# A nanobody against the copper resistance protein CopC

The target was CopC from an unclassified *Alteromonas*.

Target sequence: MAIVAGFSQQVLAHVSVTDTTPEDNAMLMASPENVSLTFSKASRVAKLTMKNSQGEKLETDFSPTKEAVVNFTLPISKLNPDTYTVDVTFFGEDGHKMKHSFSFMVH

Starting nanobody, numbered sequentially along the chain: EVQLQASGGGLVQAGGSLRLSCAASRSLEGLIFAGWYRQAPGKQRELVASINFSGITNYPDSVKGRFAISRDNAENTVYLQMNSLKPEDTAVYYCNTEWLYDDEFWGQGTQVTVSS

All structures and binding changes here were computed, not measured.

## CDR1 and CDR2 around the target's F91

The first trial made N52->Y in CDR2, and predicted affinity was preserved. The asparagine had rested on the target's F91. Tyrosine kept that contact, reached the target's R44 and hydrogen-bonded to its T65 backbone. But the pose shifted, moving binder F53 off target R44, A46 and F91 and onto T65 and K66. Gains and losses apparently cancelled, and the starting design remained the running best.

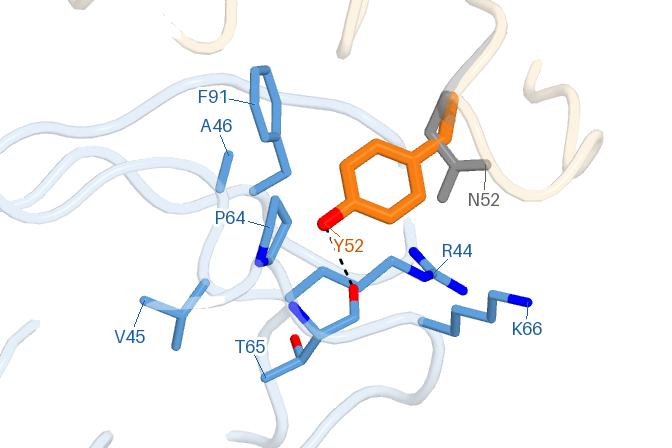
N52->Y near target R44, T65 and F91, with the old binder laid onto the new pose (old side chain gray, new orange, target blue). Each close-up shows one of several predicted models, with close polar atoms joined by dashes; some don't hold up in repeat predictions, and the text doesn't count them.

Under F33->M in CDR1, modelled binding was severely impaired. Methionine touched the same target residues as phenylalanine, F91 and K97, so the contacts alone did not explain the loss. A flat, rigid ring may have fitted against that aromatic ring and lysine stem better than a flexible chain.

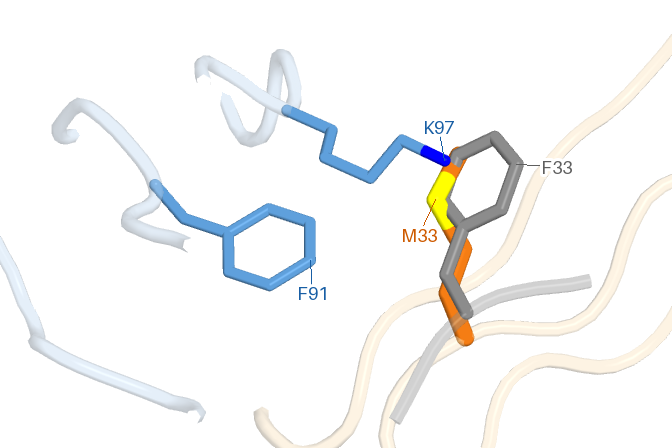
F33->M beside target F91 and K97.

Following N52->T, the binder was expected to bind less tightly. Threonine still met the target's F91 and added G95, but binder S54, N58 and D103 lost their polar links to target R44, D94 and K57, respectively. Branching close to the backbone may have disturbed how CDR2 sat.

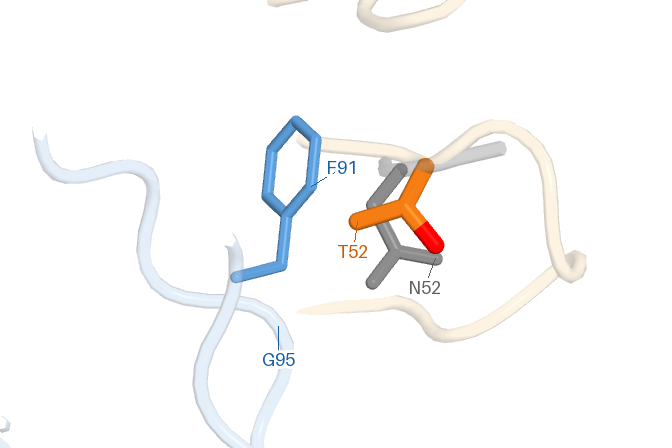
N52->T beside target F91 and G95.

## The target's lysines and the neighbouring aromatic contacts

Modelling suggested that, upon E104->Y in CDR3, the binder lost affinity. The glutamate had formed a salt bridge with the target's K99, whereas tyrosine found no lasting partner. A new bridge from binder E98 to target K47 evidently did not make up for removing an acid from beside this basic surface.

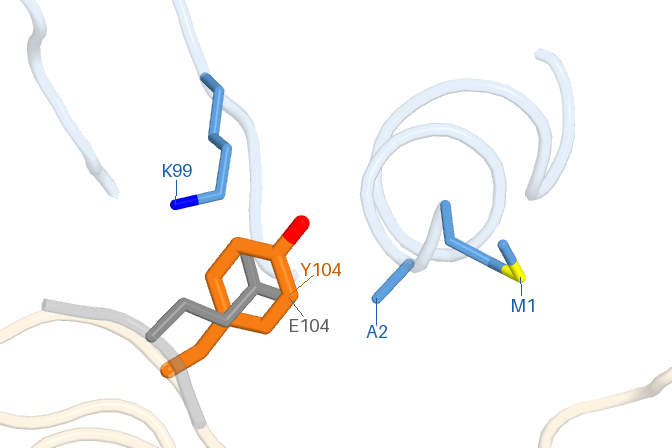
E104->Y with target M1, A2 and K99.

Where F33->E, I56->N and Y101->D were made together, one in each CDR, predicted affinity fell sharply. Binder E33 gained a salt bridge to target K97, N56 stayed against target G95, and D101 had no stable contact. Binder N58 also lost its hydrogen bond to the target's D94 backbone. Losing the ring at 33 was a plausible cause, though no edit was isolated.

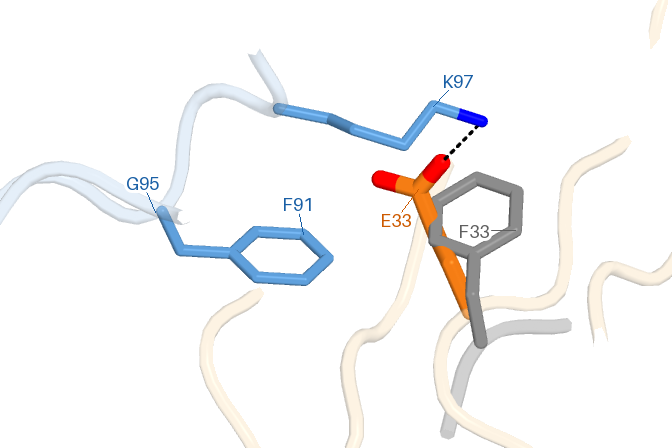
F33->E with target F91, G95 and K97.

Computed binding under F33->L was impaired. Leucine held on to the target's F91 but no longer lay against K97, and binder E98 lost its bridge to target K99. Hydrophobicity alone seemed insufficient here.

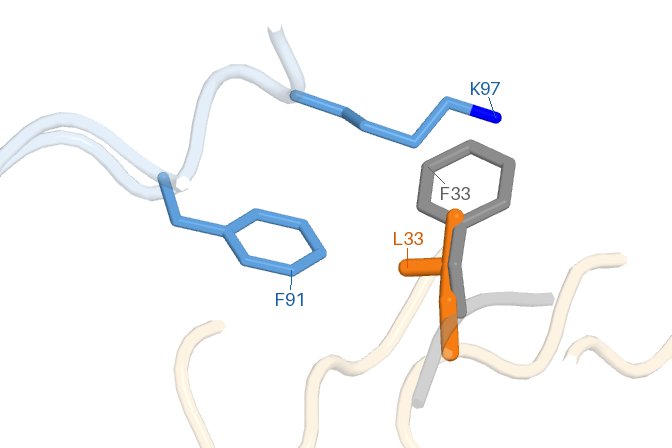
F33->L beside target F91 and K97.

Following F53->W in CDR2, the binder was predicted to bind far less tightly. Phenylalanine had nestled among the target's R44, A46 and F91. The tryptophan variant could not be placed reliably, so crowding by the larger ring was only a guess.

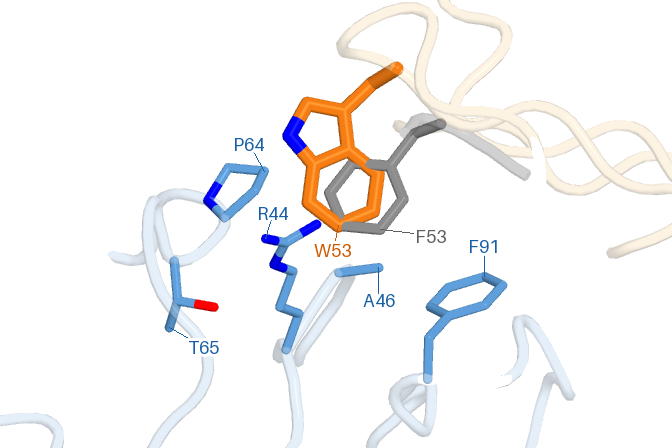
F53->W near target R44, A46 and F91.

Upon D103->G in CDR3, modelling suggested that the binder retained its affinity. The salt bridge to the target's K57 disappeared and glycine only grazed K47, while binder E98 gained a bridge to that lysine. The K57 pairing looked dispensable, or at least replaceable. The starting design was still the running best.

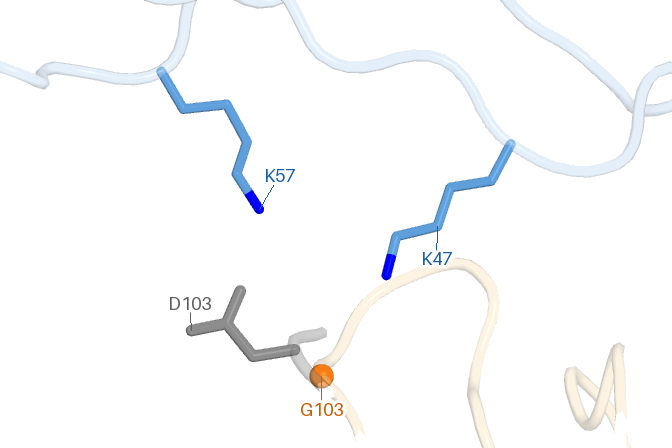
D103->G with target K47 and K57.

Where E98->D was made in CDR3, predicted affinity climbed. Glutamate had hydrogen-bonded to the target's T89 and paired with K97 and K99. The shorter aspartate paired with K47 and K97 instead, and binder E104 also picked up K97. The same charge thus seemed better distributed among the lysines. This design became the running best.

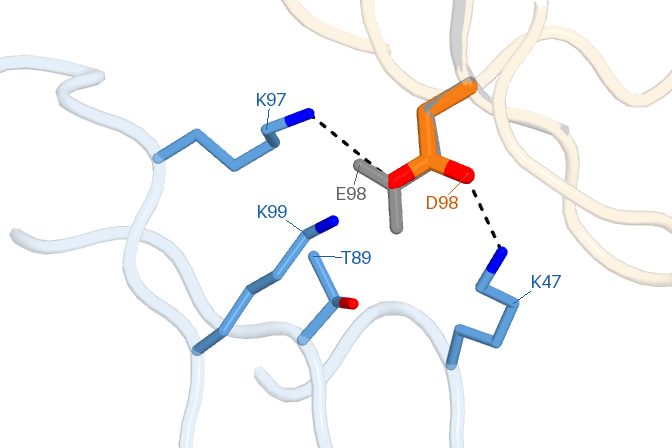
E98->D among target K47, T89, K97 and K99.

## The A46 and F91 strands and the T65 loop

Under F53->Y, modelled binding was improved. The ring kept its place against the target's R44, A46, P64 and F91, and the added hydroxyl hydrogen-bonded to the T65 backbone. Gaining a bond without giving up packing probably explained the result, even though binder D103 lost its bridge to target K57. The edit was carried forward alongside D98.

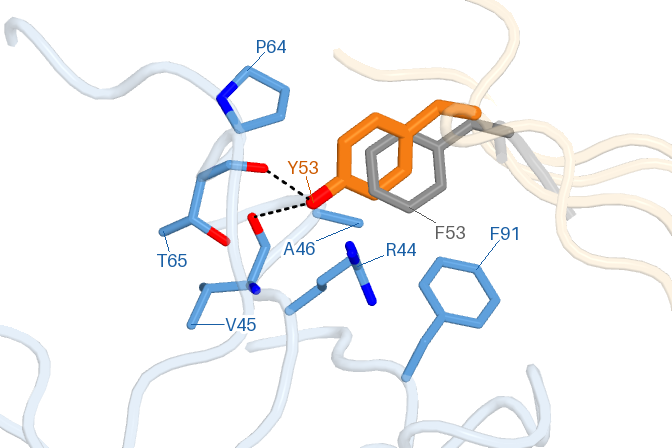
F53->Y with target R44, A46, P64, T65 and F91.

Following F33->R, the binder was expected to bind much less tightly. No trustworthy pose emerged, but a positive charge was probably unwelcome where the ring had lain against the target's F91 and positively charged K97.

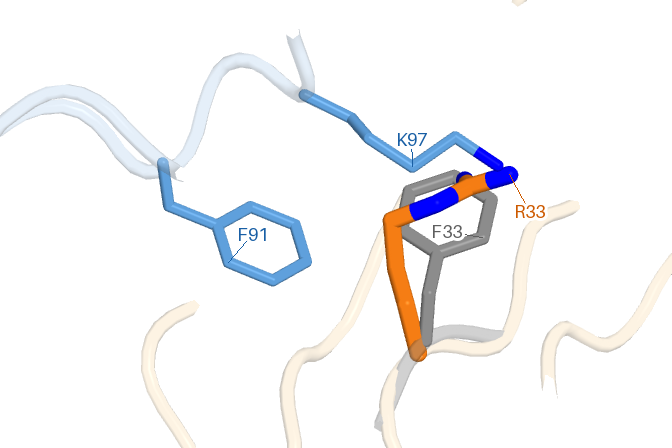
F33->R beside target F91 and K97, with the variant laid onto the earlier design's pose.

Modelling suggested that, upon I32->L in CDR1, the binder lost a great deal of affinity. Both isomers touched the target's A46 and K47. Binder S54 lost its hydrogen bond to target R44, while binder D103 regained target K57. These changes hardly accounted for so large a drop, and I suspected that isoleucine's exact shape helped seat the loop.

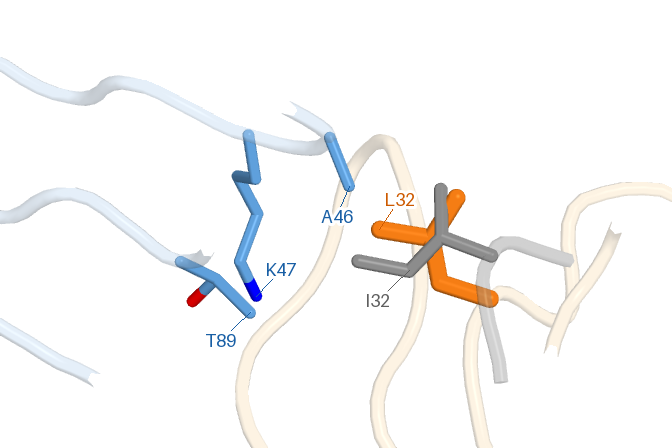
I32->L with target A46, K47 and T89.

Where F33->H was made, computed affinity dropped. Histidine kept the contacts with the target's F91 and K97, leaving no obvious missing interaction. Its smaller, more polar ring presumably covered that patch less well.

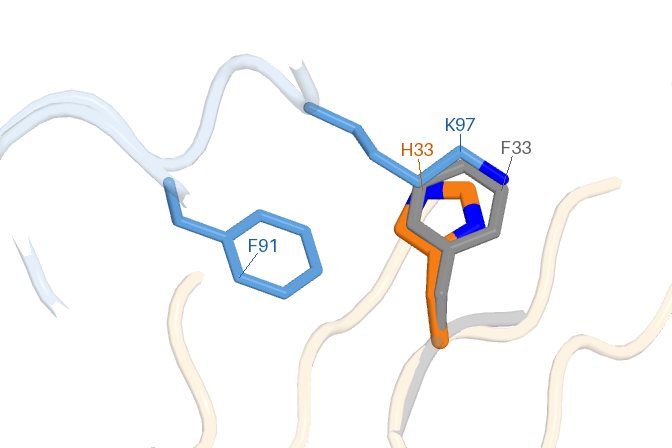
F33->H beside target F91 and K97.

## The turn at the target's D94

Predicted binding under N58->S in CDR2 was preserved. In the running best, the asparagine only brushed the target's D94, G95 and H96, and serine brushed D94 alone. There seemed to be little to lose, and the edit was not kept.

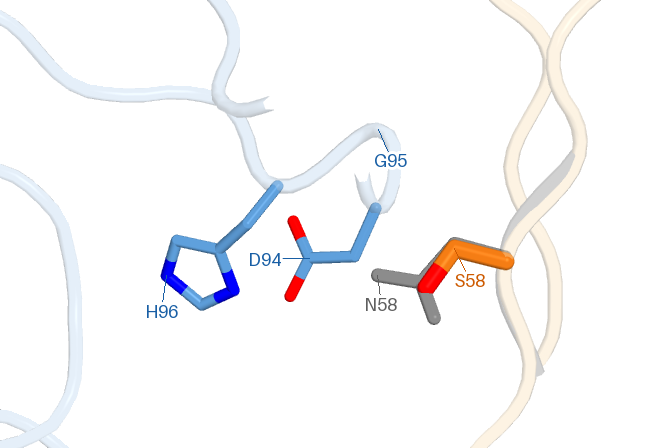
N58->S near target D94, G95 and H96.

Following N58->R, the binder was expected to bind about as tightly as the running best. Arginine lay along the target's D94, G95 and H96 and formed a salt bridge with D94. The cost of ordering and desolvating a long side chain may have offset these contacts. Binder N58 stayed.

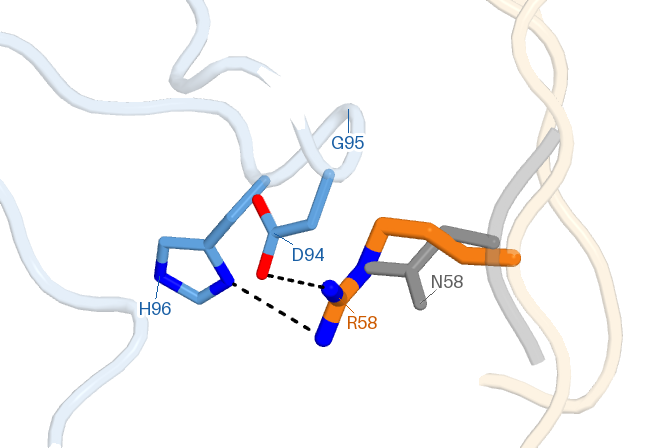
N58->R near target D94, G95 and H96.

## The three CDRs around the target's R44, A46 and P64

With F33->Y, S54->V and Y101->D together, modelling suggested that the binder retained its affinity. Binder Y33 kept the ring against target F91 and K97, and V54 replaced a hydrogen bond to target R44 with packing. Position 101 gave up only a glancing touch on target K57 and F62. Tyrosine's apparent tolerance fitted a preference for a six-membered ring at 33, although opposing effects could have cancelled. The running best was unchanged.

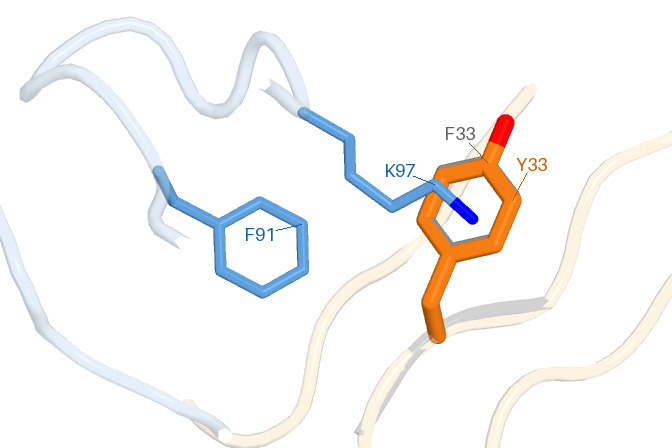
F33->Y beside target F91 and K97, with the old binder laid onto the new pose.

Where S54->V, L100->T and Y101->D were combined, predicted affinity rose. In CDR3, leucine had leaned on the target's F62 and P64. Threonine kept P64 and hydrogen-bonded to the target's A46 backbone. Binder V54 again lay against target R44, and D101 had no steady partner. The new hydrogen bond was an attractive explanation, but L100->T was never tested alone, and F33->Y could have masked a benefit from the shared edits in the previous trial. All three edits entered the running best.

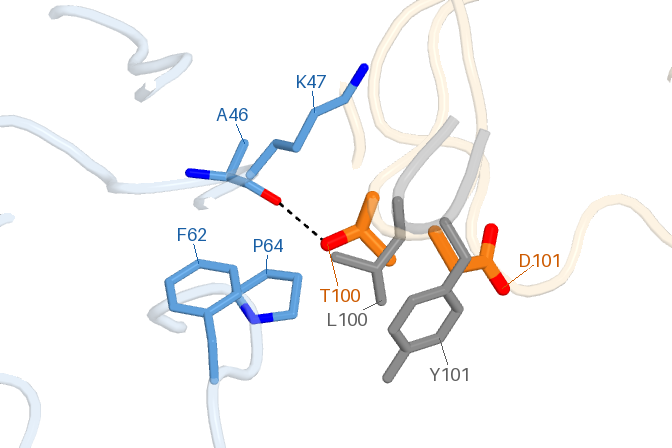
L100->T and Y101->D with target A46, K47, F62 and P64.

Under I32->L, Y53->N and W99->F together, modelled binding was greatly impaired. Binder N53 merely grazed target F91, giving up the tyrosine's packing and its bond to target T65. Binder L32 kept the old contacts, and F99 retained the hydrogen bond from its backbone to target K47, but T100 came away from target A46 and P64. Both the lost ring and the leucine were suspects, and the edits' effects could not be separated.

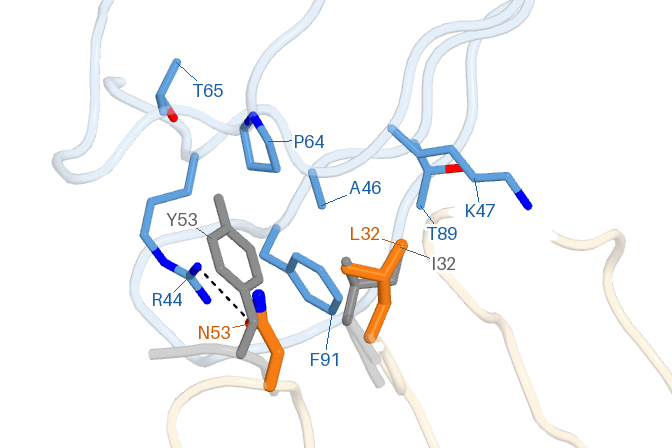
Y53->N and I32->L with target R44, A46, K47, T65 and F91.

Following I32->L alone, now on the updated running best, the binder was predicted to bind far less tightly. Leucine still touched the target's A46 and K47, but binder T100 lost its bond to the A46 backbone. In both backgrounds, then, this edit alone cost a hydrogen bond in another loop, suggesting that I32 helped position its neighbours.

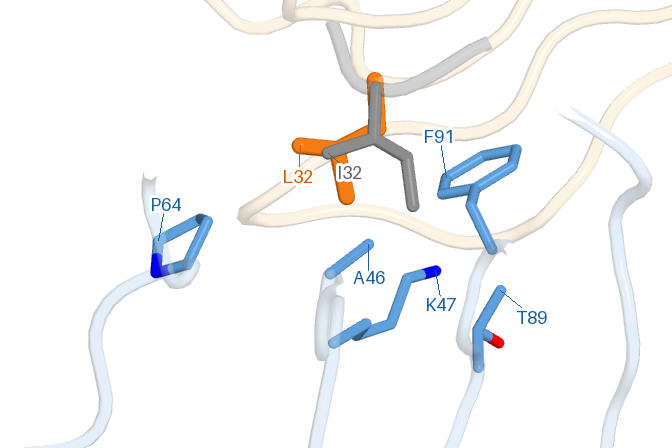
I32->L with target A46, K47, P64, T89 and F91.

## What CopC asks of a binder

The overall best design carried F53->Y, S54->V, E98->D, L100->T and Y101->D. It was predicted to bind far better than the start, with a confidently modelled interface.

Final sequence: EVQLQASGGGLVQAGGSLRLSCAASRSLEGLIFAGWYRQAPGKQRELVASINYVGITNYPDSVKGRFAISRDNAENTVYLQMNSLKPEDTAVYYCNTDWTDDDEFWGQGTQVTVSS

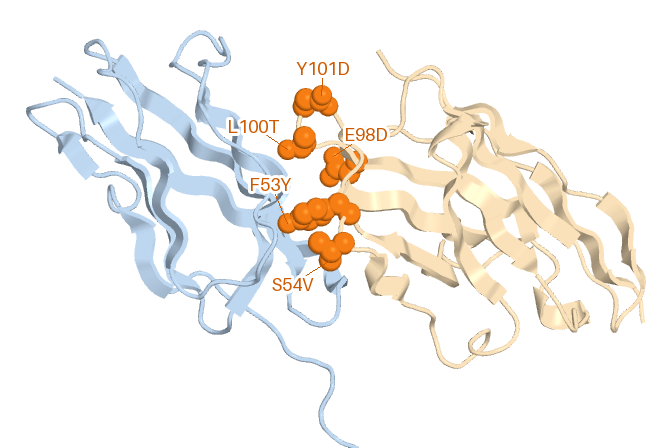
The final complex, with the target pale blue, the binder pale orange and side chains that differ from the start as orange spheres.

The predictions favored a closely fitted core: isoleucine at binder position 32 against target A46 and K47, phenylalanine (or possibly tyrosine) at 33 against target F91 and K97, and tyrosine at 53 reaching the target's T65 backbone. Beside this core, they favored acids facing the target's K47, K97 and K99, with aspartate at binder position 98 and glutamate at 104. Binder V54, T100 and D101 were favored as a set, with T100 bonding to the target strand already held by the backbones of binder W99 and D102.

Binder positions 58 and 103 tolerated the edits tried, so a salt bridge gained or lost was not in itself a guide to predicted affinity. The predictions argued against leucine at 32, non-aromatic residues or histidine at 33, threonine at 52, tryptophan at 53, and trading the acid at 104 for tyrosine.